# Fitting a nanobody to a Sphingomonas DUF3168 protein

How does a binder grip a surface that mixes bulky tryptophans and charged arginines with a glycine and alanine loop offering little more than backbone and methyl groups? That is the problem this site on a Sphingomonas DUF3168 domain-containing protein poses for a 119-residue nanobody.

Target sequence: MTAREALRAGLMAALRPALTPLGVALFDAVPVRASVPQAVLGEPSDSDWGAAGIEGRELRVVLTLTDEGEQPRRLRTCVQAAEAVGLADVLADGWRVAALSVTATRMGKTGARWTASVEWRVRLWRAGQ

Starting nanobody: QVQLVESGGGLVQAGGSLRLSCAASGITSSVDFNGWYRQAPGKERELVAGIDWSHSFRYYADSVKGRFTISRDNAKNTVYLQMNSLKPEDTAVYYCAAFEFSPKFDIYWGQGTQVTVSS

Computed backbone of the complex, before any changes:
């Protein structure tokens, strides 16, 4: 299992209990039709971060949240819940979390639609693969 | 910033034991992982054992499993490698390493200690 696959699974597992009680429809692929508020976890990008026999990947991944209404109050609550998630120390296939941080949060409106994004930087590592 | 000093190497007969020590100085609480590496003449340096700060994860190369044990005394900032049932193929310079994963990935190396296993 790749670091990208392990991170996607780990973040979905962390986001689901944080967002589902708020009525958020959470997806890991862009849905054809979905109610609001909705959140889509994008495809992680990654780069080499390891050395000296330690397999390491640095990843960036964005959660995109969408809601409607005159005020983005509900969307702000969802964004704050997403920003607060943590990862388990060990993800699938022995990938260990060395770092997790929110690097950017953005919000904007186009027409009647409010959109926010939360971006994480994550560093994963394994020894002995 | 982090300085590592190995000790405990030497000459030992096959089947014998040695305990290597790696004392850290200048260290901050930011070290996330410690490793013992070895390099035999004409070979690349290889990771033989590793331990994380919490002791929840330990790694051993297949060639040393069941014979070598890594441990860490956090109060003394010292990492140990207990080497039992030594074989001539364990002959190498042994290096300890300290890894800081944040804010950038850094590796600090000791000077090395020679281990020689005679038949």
């Amino acid at each position: 299992m790749t670091a990208r696959e392990a991170l996607r699974a780990g973040l979905m597992a962390a986001l689901r209990p944080a967002l589902t009680p708020l009525g958020v429809a959470l997806f890991d692929a862009v849905p054809v039709r979905a109610s609001v508020p909705q959140a889509v976890l994008g495809e992680p990008s990654d780069s080499d971060w390891g050395a000296a026999g330690i397999e390491g990947r640095e990843l960036r991944v964005v959660l995109t949240l969408t809601d409607e209404g005159e005020q983005p109050r509900r969307l702000r609550t969802c964004v704050q819940a997403a920003e607060a998630v943590g990862l388990a120390d060990v993800l699938a296939d022995g990938w260990r979390v060395a770092a997790l941080s929110v690097t950017a949060t953005r919000m904007g409106k186009t027409g009647a639609r409010w959109t926010a994004s939360v971006e994480w930087r994550v560093r994963l590592w394994r020894a002995g693969q | 910033q982090v300085q590592l000093v190995e000790s405990g190497g030497g000459l030992v007969q096959a089947g014998g034991s040695l305990r290597l020590s790696c004392a850290a100085s200048g260290i901050t609480s930011s070290v996330d992982f410690n490793g013992w590496y070895r390099q035999a003449p004409g070979k690349e340096r290889e990771l033989v054992a590793g331990i994380d700060w919490s002791h929840s994860f330990r790694y051993y190369a297949d060639s040393v499993k069941g014979r070598f044990t890594i441990s860490r005394d956090n109060a003394k900032n010292t990492v140990y490698l207990q080497m039992n049932s030594l074989k001539p193929e364990d002959t190498a310079v042994y290096y300890c390493a300290a890894f800081e994963f944040s804010p950038k990935f850094d590796i600090y190396w000791g000077q090395g200690t020679q281990v020689t296993v005679s038949s």

Every structure and effect described here comes from computational prediction, not measurement. Residues are numbered sequentially along each chain, not by an antibody scheme. Each step alters the current lead, the best design so far.

## Step 1: Phe57Tyr

Q: How does Phe57Tyr, in CDR2, look for binding?

A: Unremarkable, with predicted binding about the same. Either ring rests against the target's Arg96, Trp125 and Ala127, and the added hydroxyl finds no partner there. Elsewhere, the binder's Ile107 loses touch with target Ala51. The change is not kept.

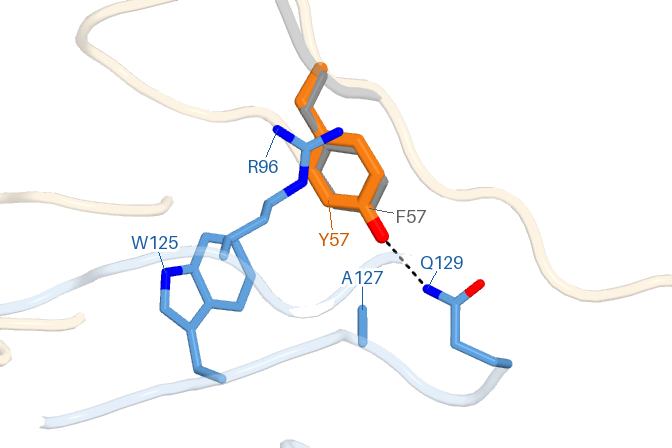
Phe57Tyr, with the old side chain gray, the new one orange, and target Arg96, Trp125, Ala127 and Gln129 blue. These views use one predicted model apiece and draw its polar contacts as dashes; the text follows the consensus of the predictions, so the two can differ.

## Step 2: Phe101Tyr

Q: Does Phe101Tyr, in CDR3, reduce binding?

A: Yes, predicted binding falls sharply. Phe101 lies against target Trp49, Ala98 and Trp125, and its backbone hydrogen-bonds to target Arg123. The tyrosine variant cannot be placed reliably, perhaps because this nonpolar patch has no room or partner for a hydroxyl. Phe101 stays.

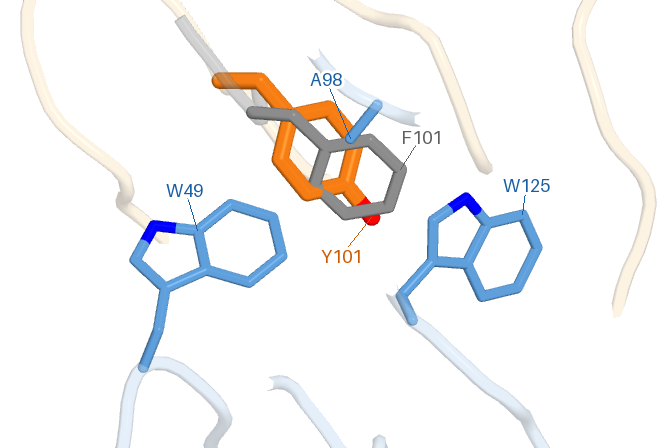
Phe101Tyr, laid onto the earlier design's pose, beside target Trp49, Ala98 and Trp125.

## Step 3: Phe33Arg and Pro103Tyr

Q: Do Phe33Arg in CDR1 and Pro103Tyr in CDR3 affect binding?

A: They seem to: modelled binding weakens greatly. Phe33 covers target Ile54 and Trp125, while Pro103 makes a backbone hydrogen bond to target Arg123. The variant has no dependable binding position and is dropped. A charge on a greasy surface could be costly, but neither change is tested alone.

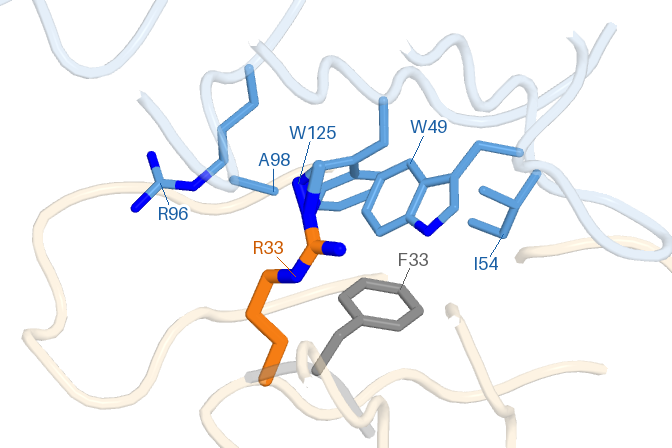
Phe33Arg near target Trp49, Ile54, Arg96, Ala98 and Trp125.

## Step 4: Phe105Met

Q: Does Phe105Met, in CDR3, lose or gain affinity relative to the current lead?

A: It gains predicted affinity. Phenylalanine touches target Trp49 and Gly50; methionine keeps these and also reaches Ala51 and Ile54. A flexible nonpolar chain probably follows this loop better than a rigid ring. This variant becomes the current lead.

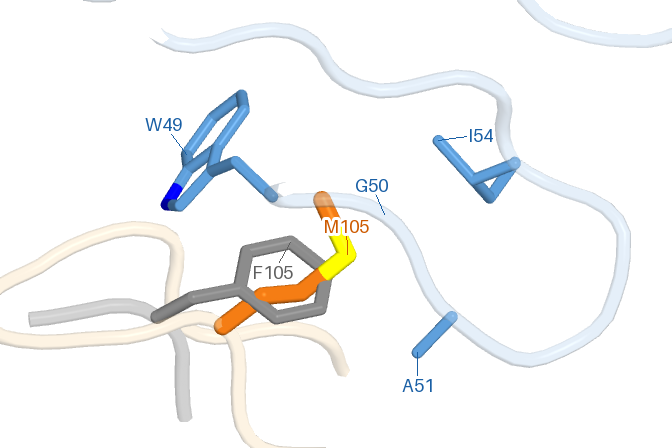
Phe105Met beside target Trp49, Gly50, Ala51 and Ile54.

## Step 5: Phe33Tyr and Phe101Gly

Q: Gain, loss or no change from Phe33Tyr with Phe101Gly?

A: A large predicted loss. In the current lead, Phe33 meets target Ile54 and Trp125, and the Phe101 ring meets target Trp49 and Trp125. No trustworthy complex emerges for the variant, which is discarded. The missing ring, the added hydroxyl or both could be responsible.

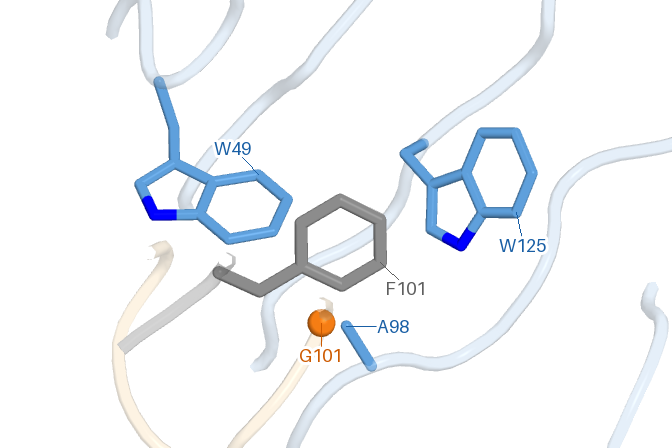
Phe101Gly with target Trp49, Ala98 and Trp125.

## Step 6: Ser102Gly and Pro103Gly

Q: How do Ser102Gly and Pro103Gly, both in CDR3, look for binding?

A: Promising: computed binding improves. Ser102 only grazes target Arg123, whereas the Gly102 backbone hydrogen-bonds to it and to target Trp49. The backbone bond at binder position 103 switches from Arg123 to Trp49. Binder Phe101 gives up its bond to Arg123, and binder Phe99 gains contact with target Ala52. Glycine's freedom may let the loop settle more favorably. Both changes carry forward.

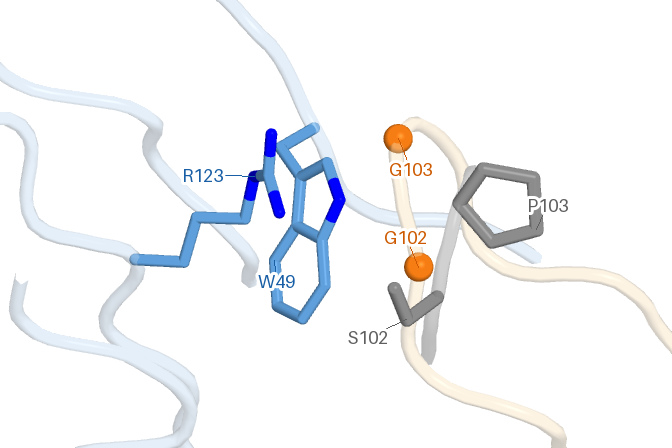
Ser102Gly and Pro103Gly beside target Trp49 and Arg123.

## Step 7: Phe57Tyr and Gly103Trp

Q: Does pairing Phe57Tyr with Gly103Trp reduce binding?

A: No, it increases predicted binding. Tyr57 keeps the ring's contacts with target Arg96, Trp125 and Ala127, and this time hydrogen-bonds to the Ala127 backbone. Trp103 retains the backbone bond to target Trp49. Both changes join the current lead, though this step cannot divide the credit.

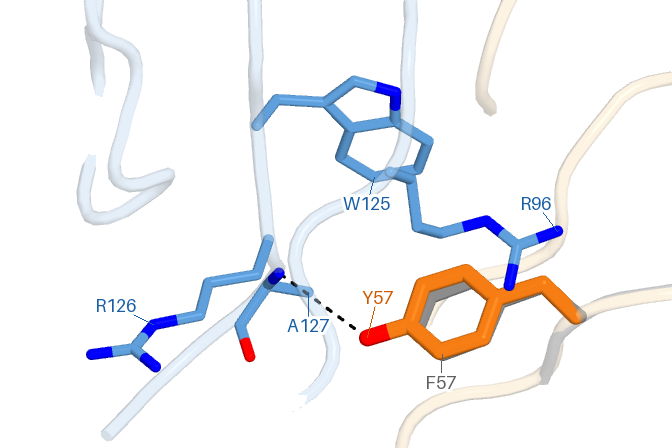
Phe57Tyr with target Arg96, Trp125, Arg126 and Ala127.

## Step 8: Trp103Gly

Q: Does the reversal Trp103Gly affect binding?

A: It doesn't appear to in the prediction. Either residue bonds to target Trp49 through its backbone. This points to Tyr57 as the likelier source of the previous gain, although its neutral showing in step 1 suggests that context matters. Trp103 remains.

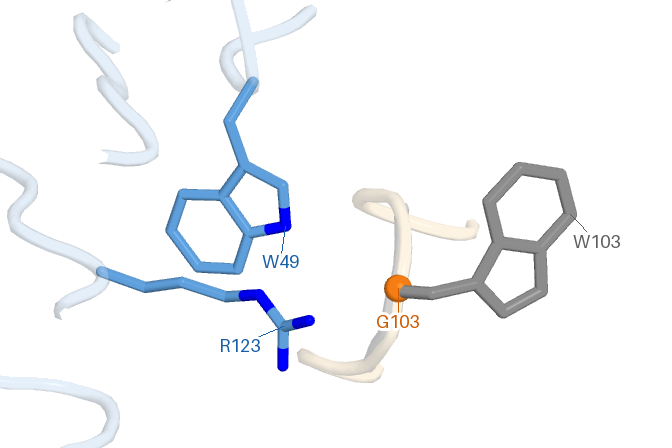
Trp103Gly beside target Trp49 and Arg123.

## Step 9: Ser56Asp

Q: Could you tell me whether Ser56Asp, in CDR2, loses or gains affinity?

A: Neither, as modelled. Ser56 hydrogen-bonds to target Arg96, while aspartate makes no lasting contact despite its complementary charge. The serine's bond therefore seems dispensable. The current lead stands.

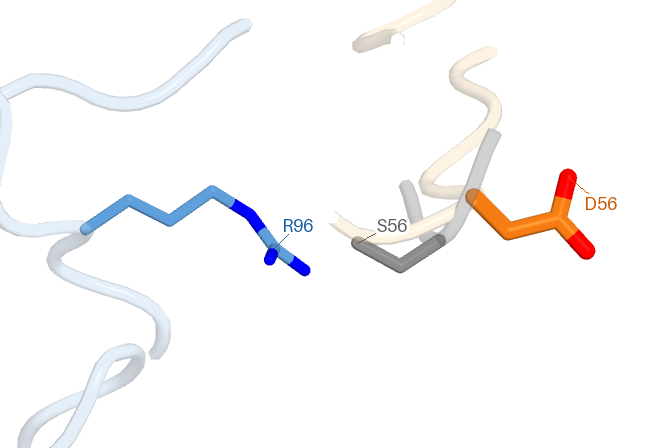
Ser56Asp near target Arg96.

## Step 10: Ile107Val

Q: Gain, loss or no change from Ile107Val, in CDR3?

A: A predicted gain. Isoleucine touches target Ala51, whereas valine, one carbon smaller, sits against Ala52. The shorter branched side chain may fit more comfortably beside this alanine loop. Val107 is carried forward.

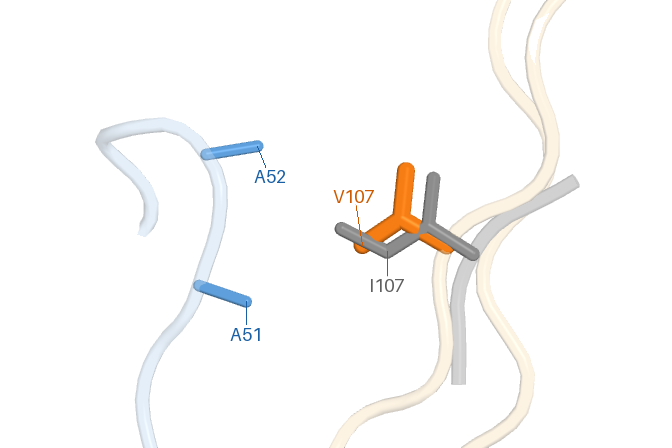
Ile107Val beside target Ala51 and Ala52.

## Step 11: Val107Met

Q: How does Val107Met look for binding?

A: Poor; predicted binding deteriorates badly. Methionine reaches target Ala51 as well as Ala52, but the binder's Phe99 shifts from Ala52 to Ala51, and its framework Trp109 loses Ala52. The longer chain seems to win contact at its neighbors' expense. Val107 stays.

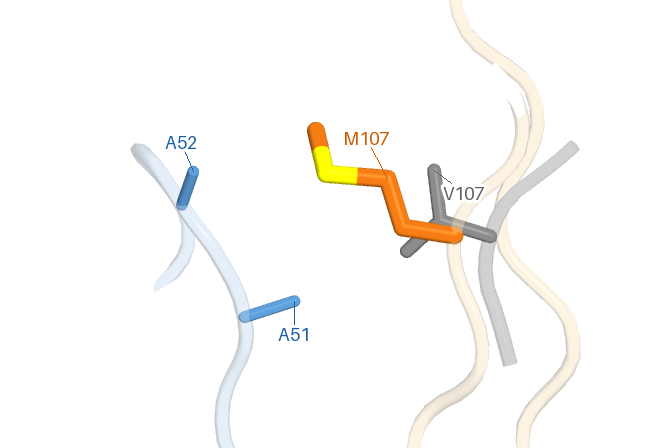
Val107Met beside target Ala51 and Ala52.

## Step 12: Phe33Trp and Phe101Asn

Q: Do Phe33Trp and Phe101Asn reduce binding?

A: Yes, expected binding drops steeply. Together the phenylalanines cover target Trp49, Ile54, Ala98 and Trp125; with a larger ring and a polar amide, the nanobody finds no convincing placement. Crowding or lost nonpolar contact could explain it. Neither change is kept.

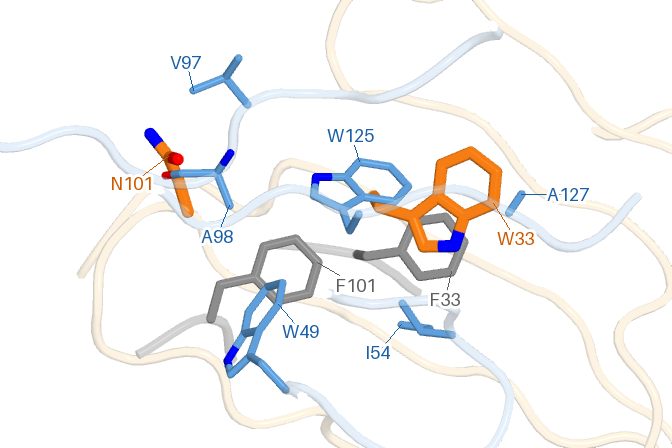
Phe33Trp and Phe101Asn among target Trp49, Ile54, Val97, Ala98, Trp125 and Ala127.

## Step 13: Trp103Gly

Q: With Val107 now in the binder, does Trp103Gly affect binding?

A: Apparently not: computed binding holds. The backbone bond to target Trp49 again survives without the indole ring. The current lead is unchanged.

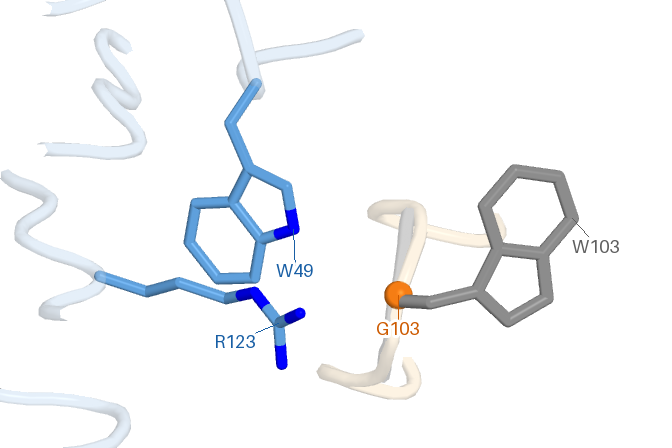
Trp103Gly with target Trp49 and Arg123.

## Step 14: His55Asn and Trp103Gly

Q: Does His55Asn, in CDR2, combined with Trp103Gly lose or gain affinity?

A: Neither gain nor loss is predicted. Binder position 55 makes no persistent target contact as histidine or asparagine, and Gly103 preserves the bond to target Trp49. The pair is set aside.

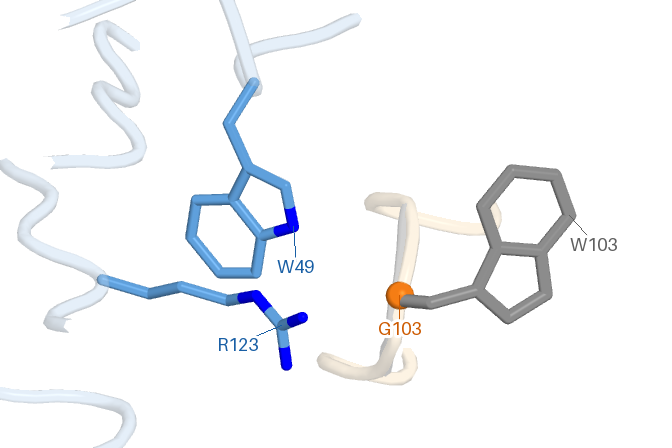
Trp103Gly near target Trp49 and Arg123.

## Step 15: Trp103Gly and Lys104Arg

Q: Gain, loss or no change from Trp103Gly with Lys104Arg, in CDR3?

A: Essentially no change in modelled binding. Gly103 keeps the backbone bond to target Trp49, which Lys104 and Arg104 alike merely brush. Neither change is adopted.

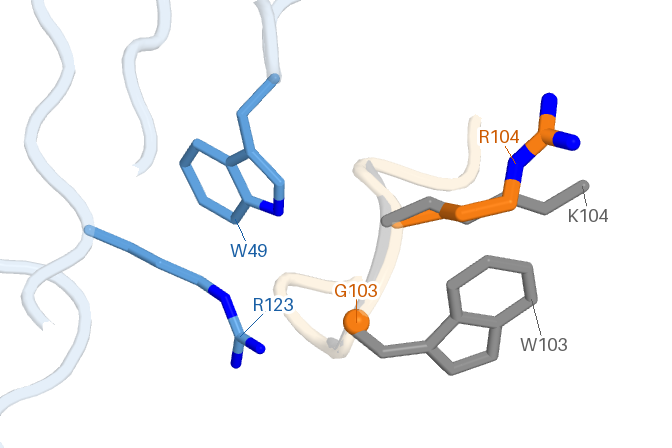
Trp103Gly and Lys104Arg beside target Trp49 and Arg123.

## Step 16: Phe101Gly

Q: How does Phe101Gly alone look for binding?

A: Very poor; predicted binding is far weaker. Without the ring that lies against target Trp49, Ala98 and Trp125, the complex cannot be modelled reliably. Binder Phe33 is untouched this time, so replacing Phe101 is enough to cause the loss. The change is rejected.

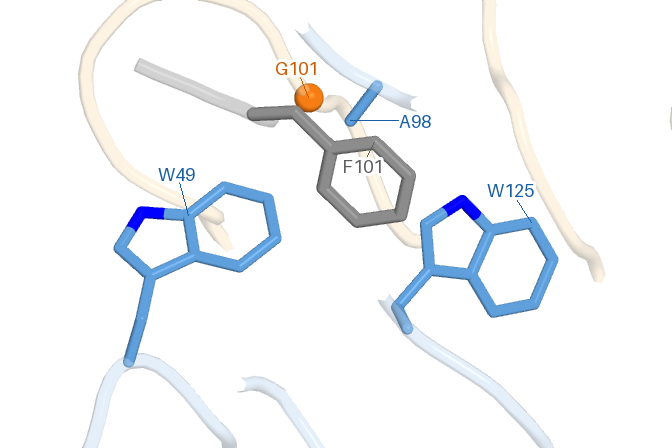
Phe101Gly beside target Trp49, Ala98 and Trp125.

## Step 17: Lys104Arg

Q: Does Lys104Arg alone reduce binding?

A: No, predicted binding holds. Both side chains are positively charged and only skim target Trp49, so the interface probably notices little difference. Lys104 stays.

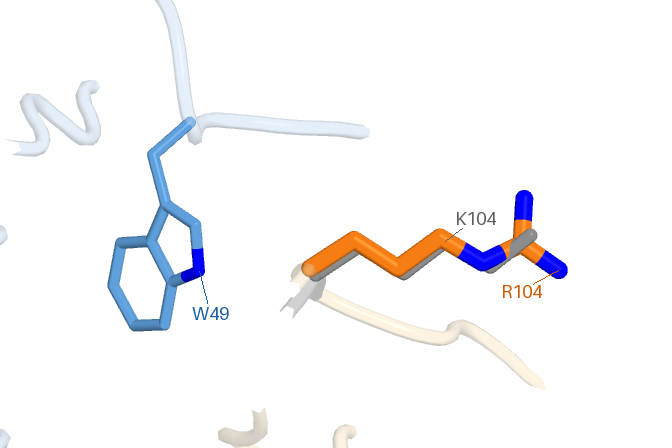
Lys104Arg near target Trp49.

## What this target wants from a binder

The best design is the lead from step 10, carrying Phe57Tyr, Ser102Gly, Pro103Trp, Phe105Met and Ile107Val relative to the start. Its predicted binding is far better, and its interface is modelled with confidence.

Final nanobody: QVQLVESGGGLVQAGGSLRLSCAASGITSSVDFNGWYRQAPGKERELVAGIDWSHSYRYYADSVKGRFTISRDNAKNTVYLQMNSLKPEDTAVYYCAAFEFGWKMDVYWGQGTQVTVSS

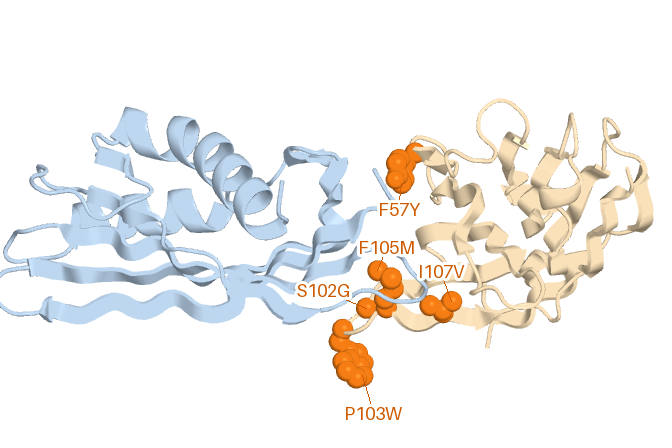
The whole final complex, with the target pale blue, the binder pale orange and side chains that differ from the start as orange spheres.

The predictions favor an aromatic core, with binder Phe101 and Phe33 covering the target's Trp49, Ile54, Ala98 and Trp125. Phenylalanine is clearly preferred at 101; the case at 33 is less certain, since it never changes alone. Nearby, binder Tyr57 lies on target Arg96, Trp125 and Ala127, although its hydrogen bond is absent from the final model, and binder Tyr59 meets target Ala127 and Gly128.

Along the target's loop from Trp49 to Ile54, the predictions favor flexible methionine at binder position 105 and compact valine at 107, which joins the binder's Tyr37, Phe99 and Trp109 around target Ala52. Binder positions 102 and 103 contribute backbone hydrogen bonds, with glycine at 102 and either glycine or tryptophan at 103. The changes tried at 55, 56 and 104 matter little.

The models argue against removing the Phe101 ring, adding a hydroxyl to it, or placing a long side chain such as methionine at 107.